# A nanobody at the helix and strand edge of ribosome-binding factor A

The target, ribosome-binding factor A from Legionellales: MSSSSKRVRRMADLIQREVSLILRQHVVDPRLQQLVITLVEMSPDLKSARILFTVPDAEMVDDVMQALTKASGFMRSQMAKTAELRYVPKLFFQYDAQLLQAERLSNLIDQVAPSAEQ

The starting binder, a 122-residue nanobody: QVQLQESGGGLVQAGGSLRLSCAASGTTLIILIAGWYRQAPGKEREFVATIYLGGTAKYADSVKGRFTISRDNAKNTVYLQMNSLKPEDTAVYYCAVALGLPLDDGGEYDYWGQGTQVTVSS

Backbone model:
């Protein structure tokens, strides 16, 4: 149990590191320069990864998704070169709205609206 | 378990309007991509409209100018406003949603609604 959970967590950390590096150092599309990966969750069988991301504005998400789709073959090719990966898992990018929700709640608290918790 | 609840269908005269709703529950994730599809008796399911999280929308040629897809991210709900309805629009309408963007095999919707009937009489 503990070793299986450590393996899943280690793989998630690896995927987060590798995808972030590829986006920062190898992909030149300006739409992807402000993308931040906030969390990676691996499936128990290690065959798929949910990659939560955020961007400064929700209005950017559609352009970011187009850029990710365009870069997908290149990103998978770069990931396949990593010796620590036996295979590249299926990648599912999901928008992380929790930072926007937390910021909204913080602003309401500052405006003396303490009952507006989530 | 993610569930989709469609509503807003019914019987309407040609030239009339209907508004369909599709609400996602059972998740804390905001819908990334949503679509409406329709299937008339004896025909294959066909694309109607899709909307992305940021508001970008795409339509089938047969409905452009008459249908508008929209979304309310706070309610995790997608809408289809159908104006200038024609008898040819008669079908069961299905909502489909994806919570993530798959990079390696094209977009597939994760969840489908049960469908809501739209009937347009002449």
């Amino acid at each position: 149990m503990s070793s299986s959970s450590k393996r899943v967590r280690r793989m998630a950390d690896l995927i987060q590191r590798e995808v972030s590096l590829i986006l920062r150092q190898h992909v030149v599309d300006p739409r992807l320069q402000q993308l931040v990966i906030t969390l990676v969750e691996m499936s128990p069988d290690l065959k798929s990864a949910r990659i939560l991301f955020t961007v400064p504005d929700a209005e950017m998400v559609d352009d970011v998704m187009q850029a990710l789709t365009k870069a997908s073959g290149f990103m998978r090719s770069q990931m396949a070169k990593t010796a620590e990966l036996r295979y590249v898992p299926k990648l599912f990018f999901q928008y992380d709205a929790q930072l926007l929700q937390a910021e909204r709640l913080s602003n309401l608290i500052d405006q003396v609206a303490p009952s507006a918790e989530q | 378990q993610v569930q989709l609840q469609e509503s807003g269908g019914g019987l309407v005269q040609a030239g009339g309007s209907l508004r369909l709703s599709c609400a996602a529950s059972g998740t804390t994730l905001i819908i990334l991509i949503a679509g409406w599809y329709r299937q008339a008796p004896g025909k294959e399911r066909e694309f109607v409209a899709t909307i992305y999280l940021g508001g970008t929308a795409k339509y089938a040629d047969s409905v452009k100018g008459r249908f508008t897809i929209s979304r309310d991210n706070a309610k995790n709900t997608v809408y289809l406003q159908m104006n200038s309805l024609k008898p040819e629009d008669t079908a069961v309408y299905y909502c489909a949603v994806a919570l993530g963007l798959p990079l390696d095999d094209g977009g597939e919707y994760d969840y489908w609604g049960q469908g809501t009937q739209v009937t347009v009489s002449s």

The site comprised a helical stretch of the target, from V61 to R76, and the adjacent strand, K90 to Y95. The binder's CDR2 wrapped target D62 in hydrogen bonds. Its CDR3 paired with the strand through the backbones of L101 and L103, whose side chains lay against the helix, and its D104 formed a salt bridge with target R76.

Every structure and outcome here was computed, and none was measured at the bench. Each mutant was made from, and compared with, the best design so far, called the reference. Numbering is sequential along each chain, with no antibody scheme, and all mutations are in the binder.

## 1. G54H and L101W

G54H with L101W: a far worse binder, by prediction. The mutant had no reliable pose. In the reference, G54 hydrogen-bonded to target D62 through its backbone, while L101 lay on target M65 and L68 and paired with F93. An indole might have crowded that pairing, but the histidine could also have been responsible.

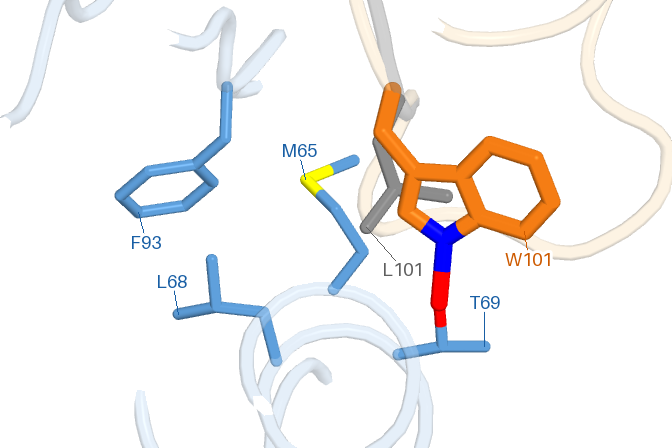
L101W beside target M65, L68, T69 and F93, with the old side chain gray, the new one orange and target residues blue. In every panel, a dashed line is a polar contact in that particular model; the text follows the consensus of the predictions, so the two can differ.

## 2. Y52W and P102S

Y52W with P102S was expected to strengthen the complex. W52 kept the tyrosine's contacts with target D62 and M65 and extended to Q66, plausibly covering more helix with its larger ring. S102 rested on target F92 as the proline had. Binder D104 gained a hydrogen bond to the backbone of target L91, while L103 lost one to target S72. Both mutations entered the reference.

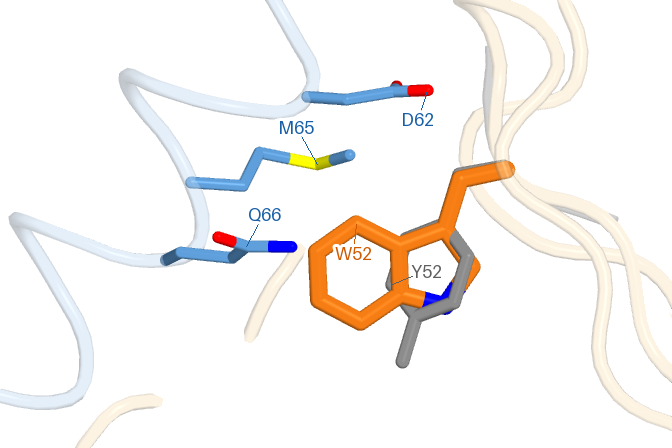
Y52W beside target D62, M65 and Q66.

## 3. G100R and G106A

G100R and G106A rendered the binder more potent in the prediction. G100 had only grazed target F93 and Q94, whereas R100 lay against F92 and Q94. Arginine's long chain and flat tip suit an exposed aromatic surface, which may explain the gain. A106 also made a faint new contact with target T69 and S72, so credit could not be divided. Both were kept.

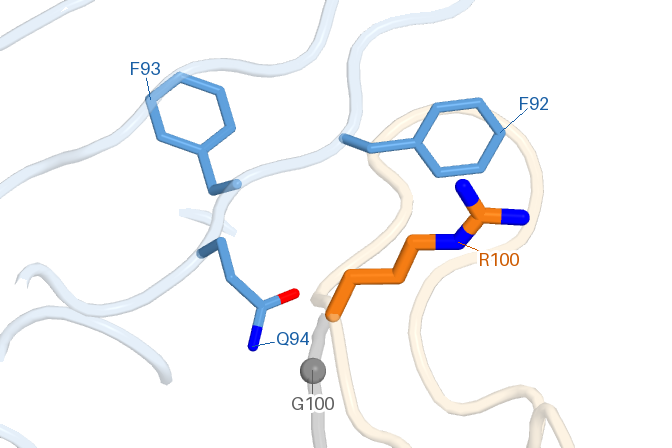
G100R beside target F92, F93 and Q94.

## 4. G54N and S102F

With G54N and S102F swapped in, the binder was predicted to be much weaker, and it could not be placed with confidence. The reference had G54 bonded to target D62 and S102 against target F92. A phenyl ring between the two strand-pairing leucines may have been too bulky, although the asparagine remained a suspect.

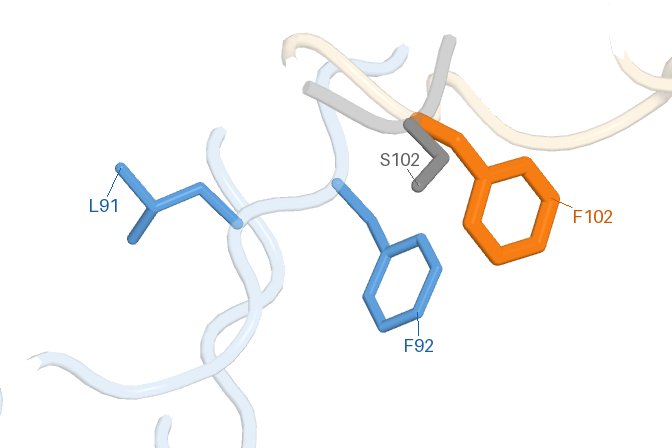
S102F, laid onto the earlier design's pose, beside target L91 and F92.

## 5. W52F and R100G

W52F with R100G: a far worse predicted binder. F52 held target D62 and M65 but fell short of Q66, and G100 gave up the packing on target F92 and Q94 for a glancing contact. A new salt bridge from binder D105 to target K90 did not compensate. Losing coverage on both helix and strand was the likely cost.

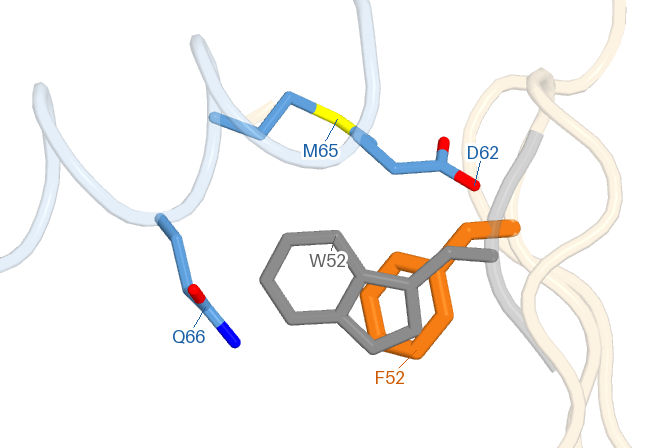
W52F beside target D62, M65 and Q66.

## 6. T28S and L53P

T28S with L53P was expected to weaken the complex greatly. Position 28 made no lasting contact either way. L53 had packed on target V61 and Y95 and hydrogen-bonded to D62 through its backbone, but P53 touched only M65. The pose shifted, rearranging the CDR1 contacts and costing binder D104 its packing on target K90. Proline, which lacks a backbone NH, was the more probable cause.

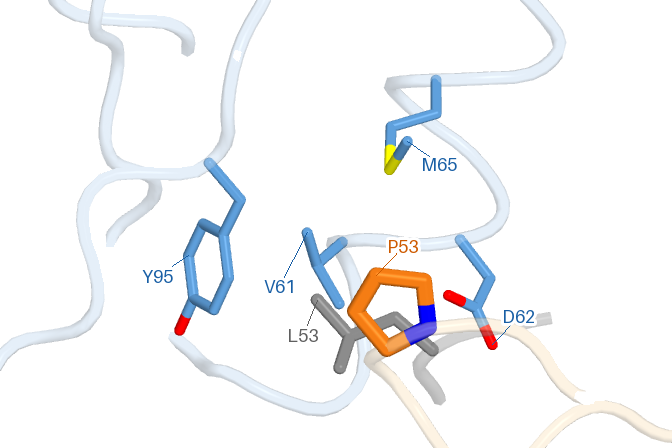
L53P beside target V61, D62, M65 and Y95.

## 7. L29H, G54E and D104W

L29H, G54E and D104W left the modelled potency about the same. H29 replaced packing on target Q94 with a hydrogen bond. E54 kept the backbone bond to target D62 and added contacts with A58, E59 and D62, so glycine was not obligatory there. W104 lost the salt bridge to target R76 but spread over a patch including M75, M79, V88 and L91. Gains and losses may have cancelled, and the reference stood.

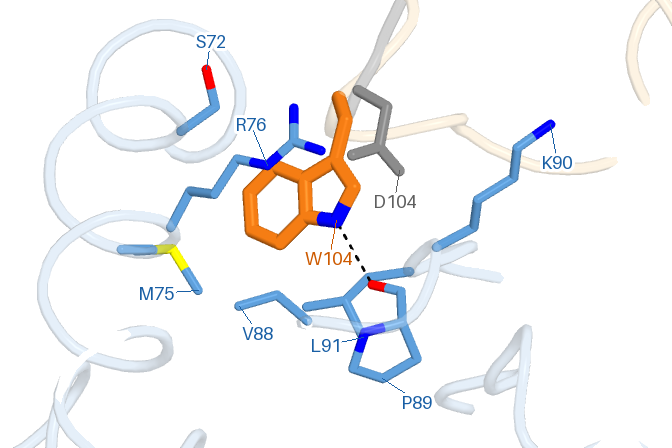
D104W beside target S72, M75, R76, V88, P89, K90 and L91.

## 8. L53F and L101M

With L53F and L101M swapped in, the binder was predicted to bind much like the reference. F53 reproduced the leucine's contacts with target V61, Y95 and D62, and M101 preserved those with M65, L68 and F93. Both were hydrophobic replacements on hydrophobic surfaces. Peripheral changes, including a salt bridge from binder E108 to target K90, brought no net advantage, and neither mutation was retained.

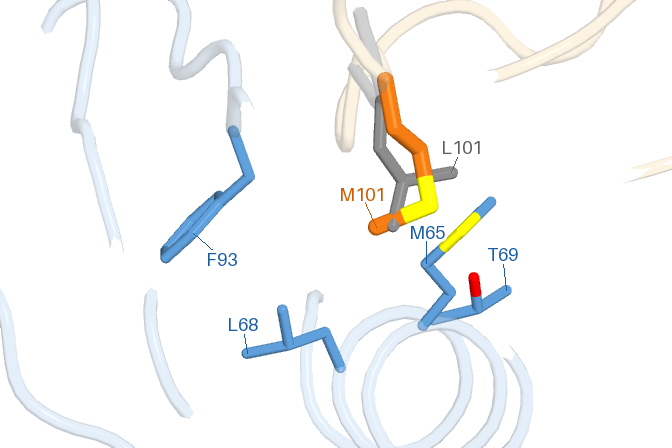
L101M beside target M65, L68, T69 and F93.

## 9. W52R, L99Q and R100H

W52R, L99Q and R100H: a worse binder, as computed. R52 stayed on target D62 and M65 but lost Q66, and the shorter H100 kept target F92 but lost Q94. Position 99 only brushed target Q94 before and after. As in mutant 5, reduced coverage seemed to outweigh a salt bridge between binder D105 and target K90.

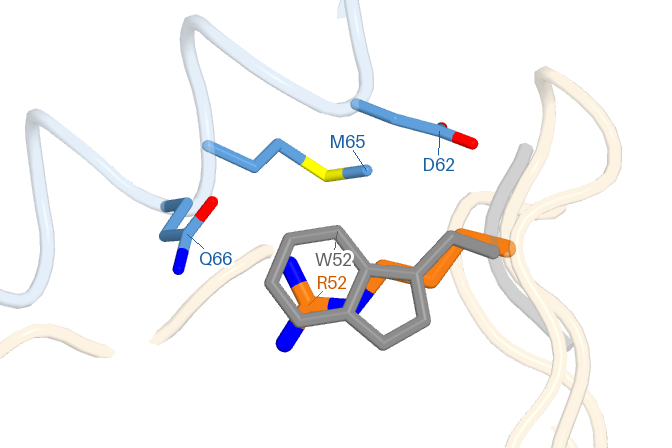
W52R beside target D62, M65 and Q66.

## 10. L53D and S102T

L53D with S102T was expected to weaken the complex severely, and no dependable pose emerged. Aspartate put a negative charge where leucine had met target V61 and Y95, close to the acidic D62. That mismatch seemed the likelier problem, though a branched threonine beside target F92 could not be cleared.

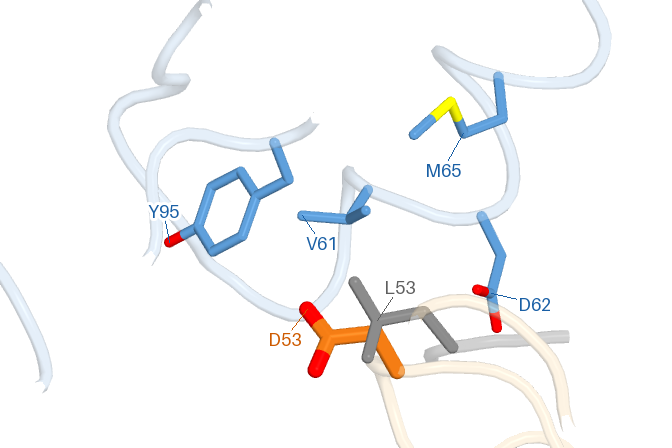
L53D beside target V61, D62, M65 and Y95.

## 11. I30A, L53S and L101F

I30A, L53S and L101F made the binder far less potent in the model. S53 added a hydrogen bond to target D62 but abandoned V61 and Y95. F101 kept target M65 and the pairing with F93, yet lost L68. Position 30 merely traded a faint contact with target L100 for one with Y95. The extra hydrogen bond apparently could not replace the hydrophobic packing.

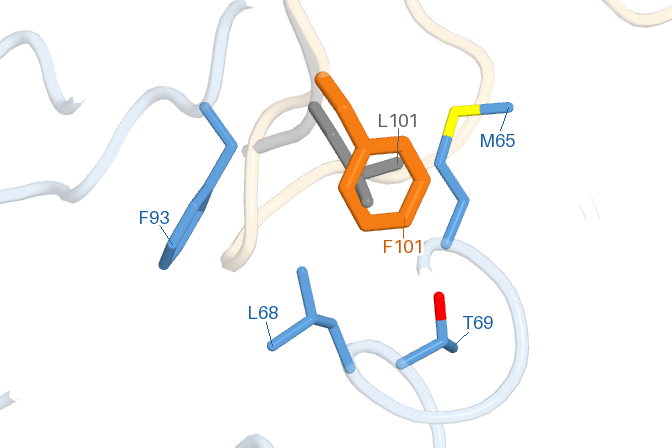
L101F beside target M65, L68, T69 and F93.

## 12. L32H, L101M and L103F

With L32H, L101M and L103F swapped in, the binder ended up weaker by prediction. H32 stayed on target M65, exchanging packing on Y95 for a bond to its backbone and contact with Q94. F103 met the same target residues as the leucine: L68, S72, M75, L91 and F93. M101 lost target L68, which it had held in mutant 8, so the larger neighbouring ring may have displaced it.

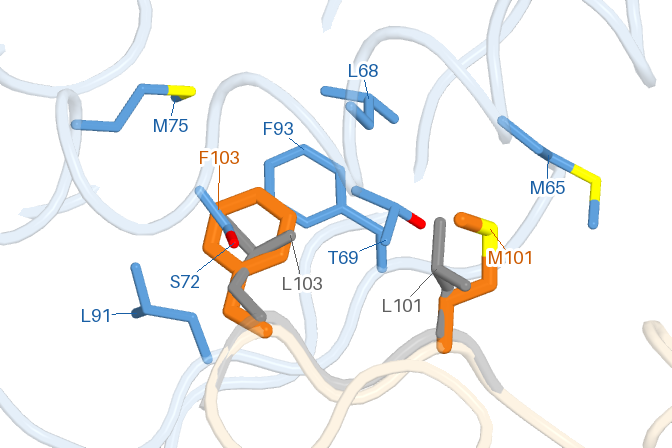
L103F and L101M beside target M65, L68, S72, M75, L91 and F93.

## 13. T28R, W52R and L53Y

T28R, W52R and L53Y: a far worse predicted binder. The previously idle position 28 gained packing on target L100 and a salt bridge to target E103. Y53 kept the leucine's contacts and added target A58. However, R52 lost target M65 and Q66, and binder T56 no longer packed on D62. Removing the tryptophan was the most plausible explanation.

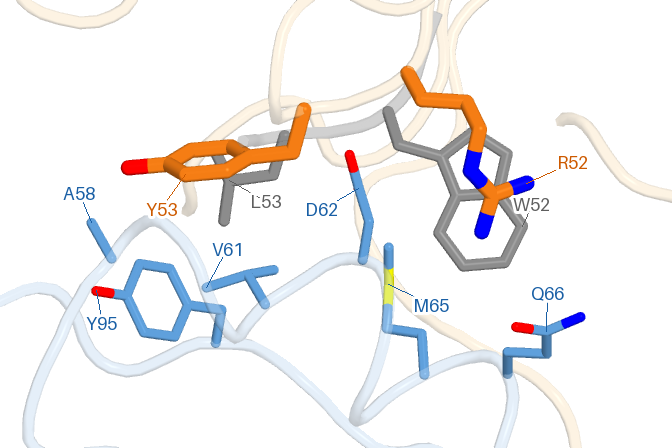
L53Y and W52R beside target A58, V61, D62, M65, Q66 and Y95.

## 14. L32R and R100Q

L32R with R100Q was expected to weaken the complex sharply, and the binder found no settled position. L32 had lain against target M65 and Y95, probably a poor place for a charge. Glutamine also shortened the side chain that had covered target F92 and Q94. Either change could have contributed.

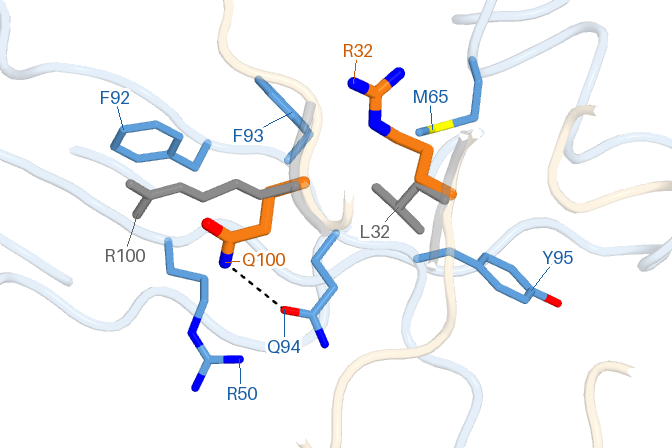
R100Q and L32R beside target R50, M65, F92, F93, Q94 and Y95.

## 15. L29D, L53F and E108R

L29D, L53F and E108R raised the binder's predicted potency. D29 hydrogen-bonded to target Q94, where leucine had only packed. F53 retained target V61, Y95 and D62 and reached A58. R108 settled on target F92, where glutamate had made no stable contact, and binder R100 now also touched target R50. L53F had brought no gain alongside L101M in mutant 8, so it could not be credited alone. All three were carried forward.

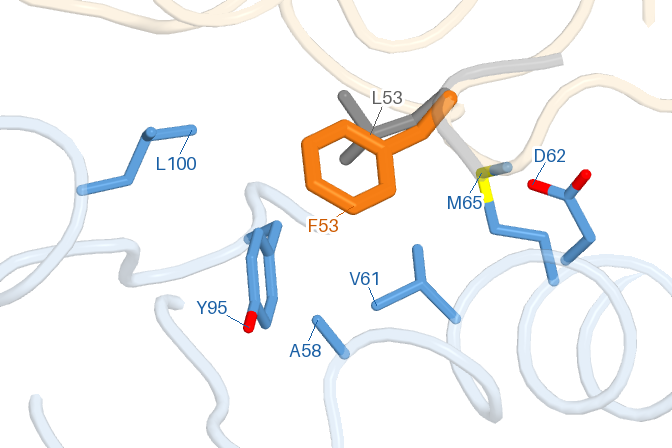
L53F beside target A58, V61, D62, M65, Y95 and L100.

## 16. L101R and L103I

With L101R and L103I swapped in, the binder was predicted to be far weaker and had no trustworthy pose. Both leucines had paired with the target strand while packing on the helix. Arginine probably brought an unwelcome charge to target M65 and L68, and isoleucine's branching may have fitted poorly between L68, M75 and F93. The reference stood.

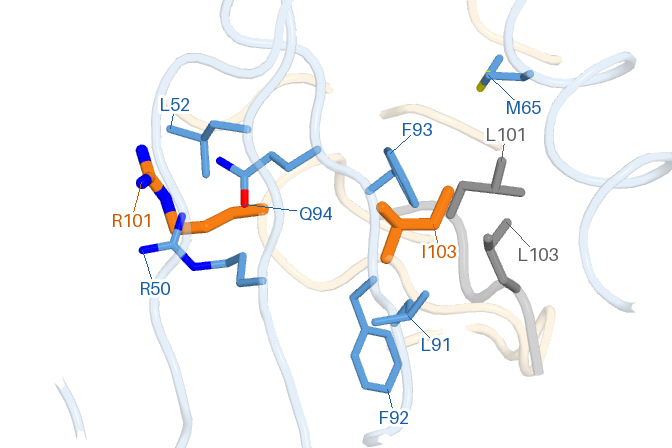
L101R and L103I, laid onto the earlier design's pose, beside target R50, L52, M65 and the strand from L91 to Q94.

## What the target wanted

The best design was mutant 15: QVQLQESGGGLVQAGGSLRLSCAASGTTDIILIAGWYRQAPGKEREFVATIWFGGTAKYADSVKGRFTISRDNAKNTVYLQMNSLKPEDTAVYYCAVALRLSLDDAGRYDYWGQGTQVTVSS

It carried L29D, Y52W, L53F, G100R, P102S, G106A and E108R, had a confidently modelled interface, and was predicted to bind far better than the start.

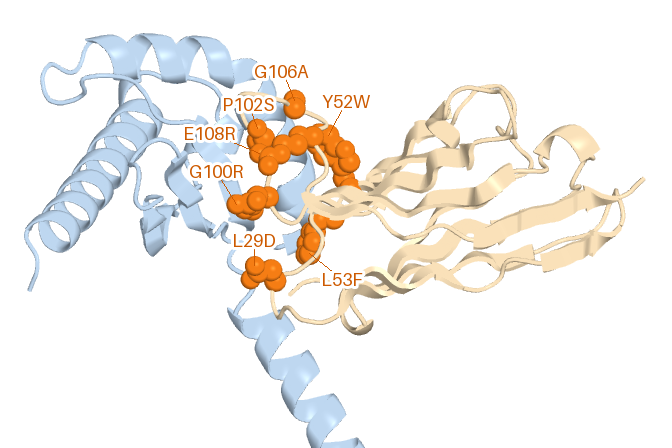
The final complex, with the target pale blue, the binder pale orange and side chains that differ from the start as orange spheres.

The predictions favored two anchors. In CDR2, binder positions 53 to 56 kept their backbone bonds to target D62, flanked by tryptophan at 52 over M65 and Q66 and by phenylalanine or leucine at 53 against V61 and Y95. In CDR3, leucines at 101 and 103 packed on the helix while pairing with target F93 and L91, with a small serine between them. Methionine at 101 was tolerated in one setting.

Around these anchors, the predictions favored binder arginines at 100 and 108 over target F92, leucine at 32 on M65, and aspartate at 29 bonded to Q94. Position 104 accepted either aspartate against target R76 or, in one neutral mutant, a broadly packing tryptophan.

They argued against proline or small polar residues at binder position 53, replacing W52 or R100, charge at 32 or 101, and aromatic rings at 101 to 103. New peripheral salt bridges did not offset lost central packing. Because mutations always came in groups, each of these preferences remained an inference.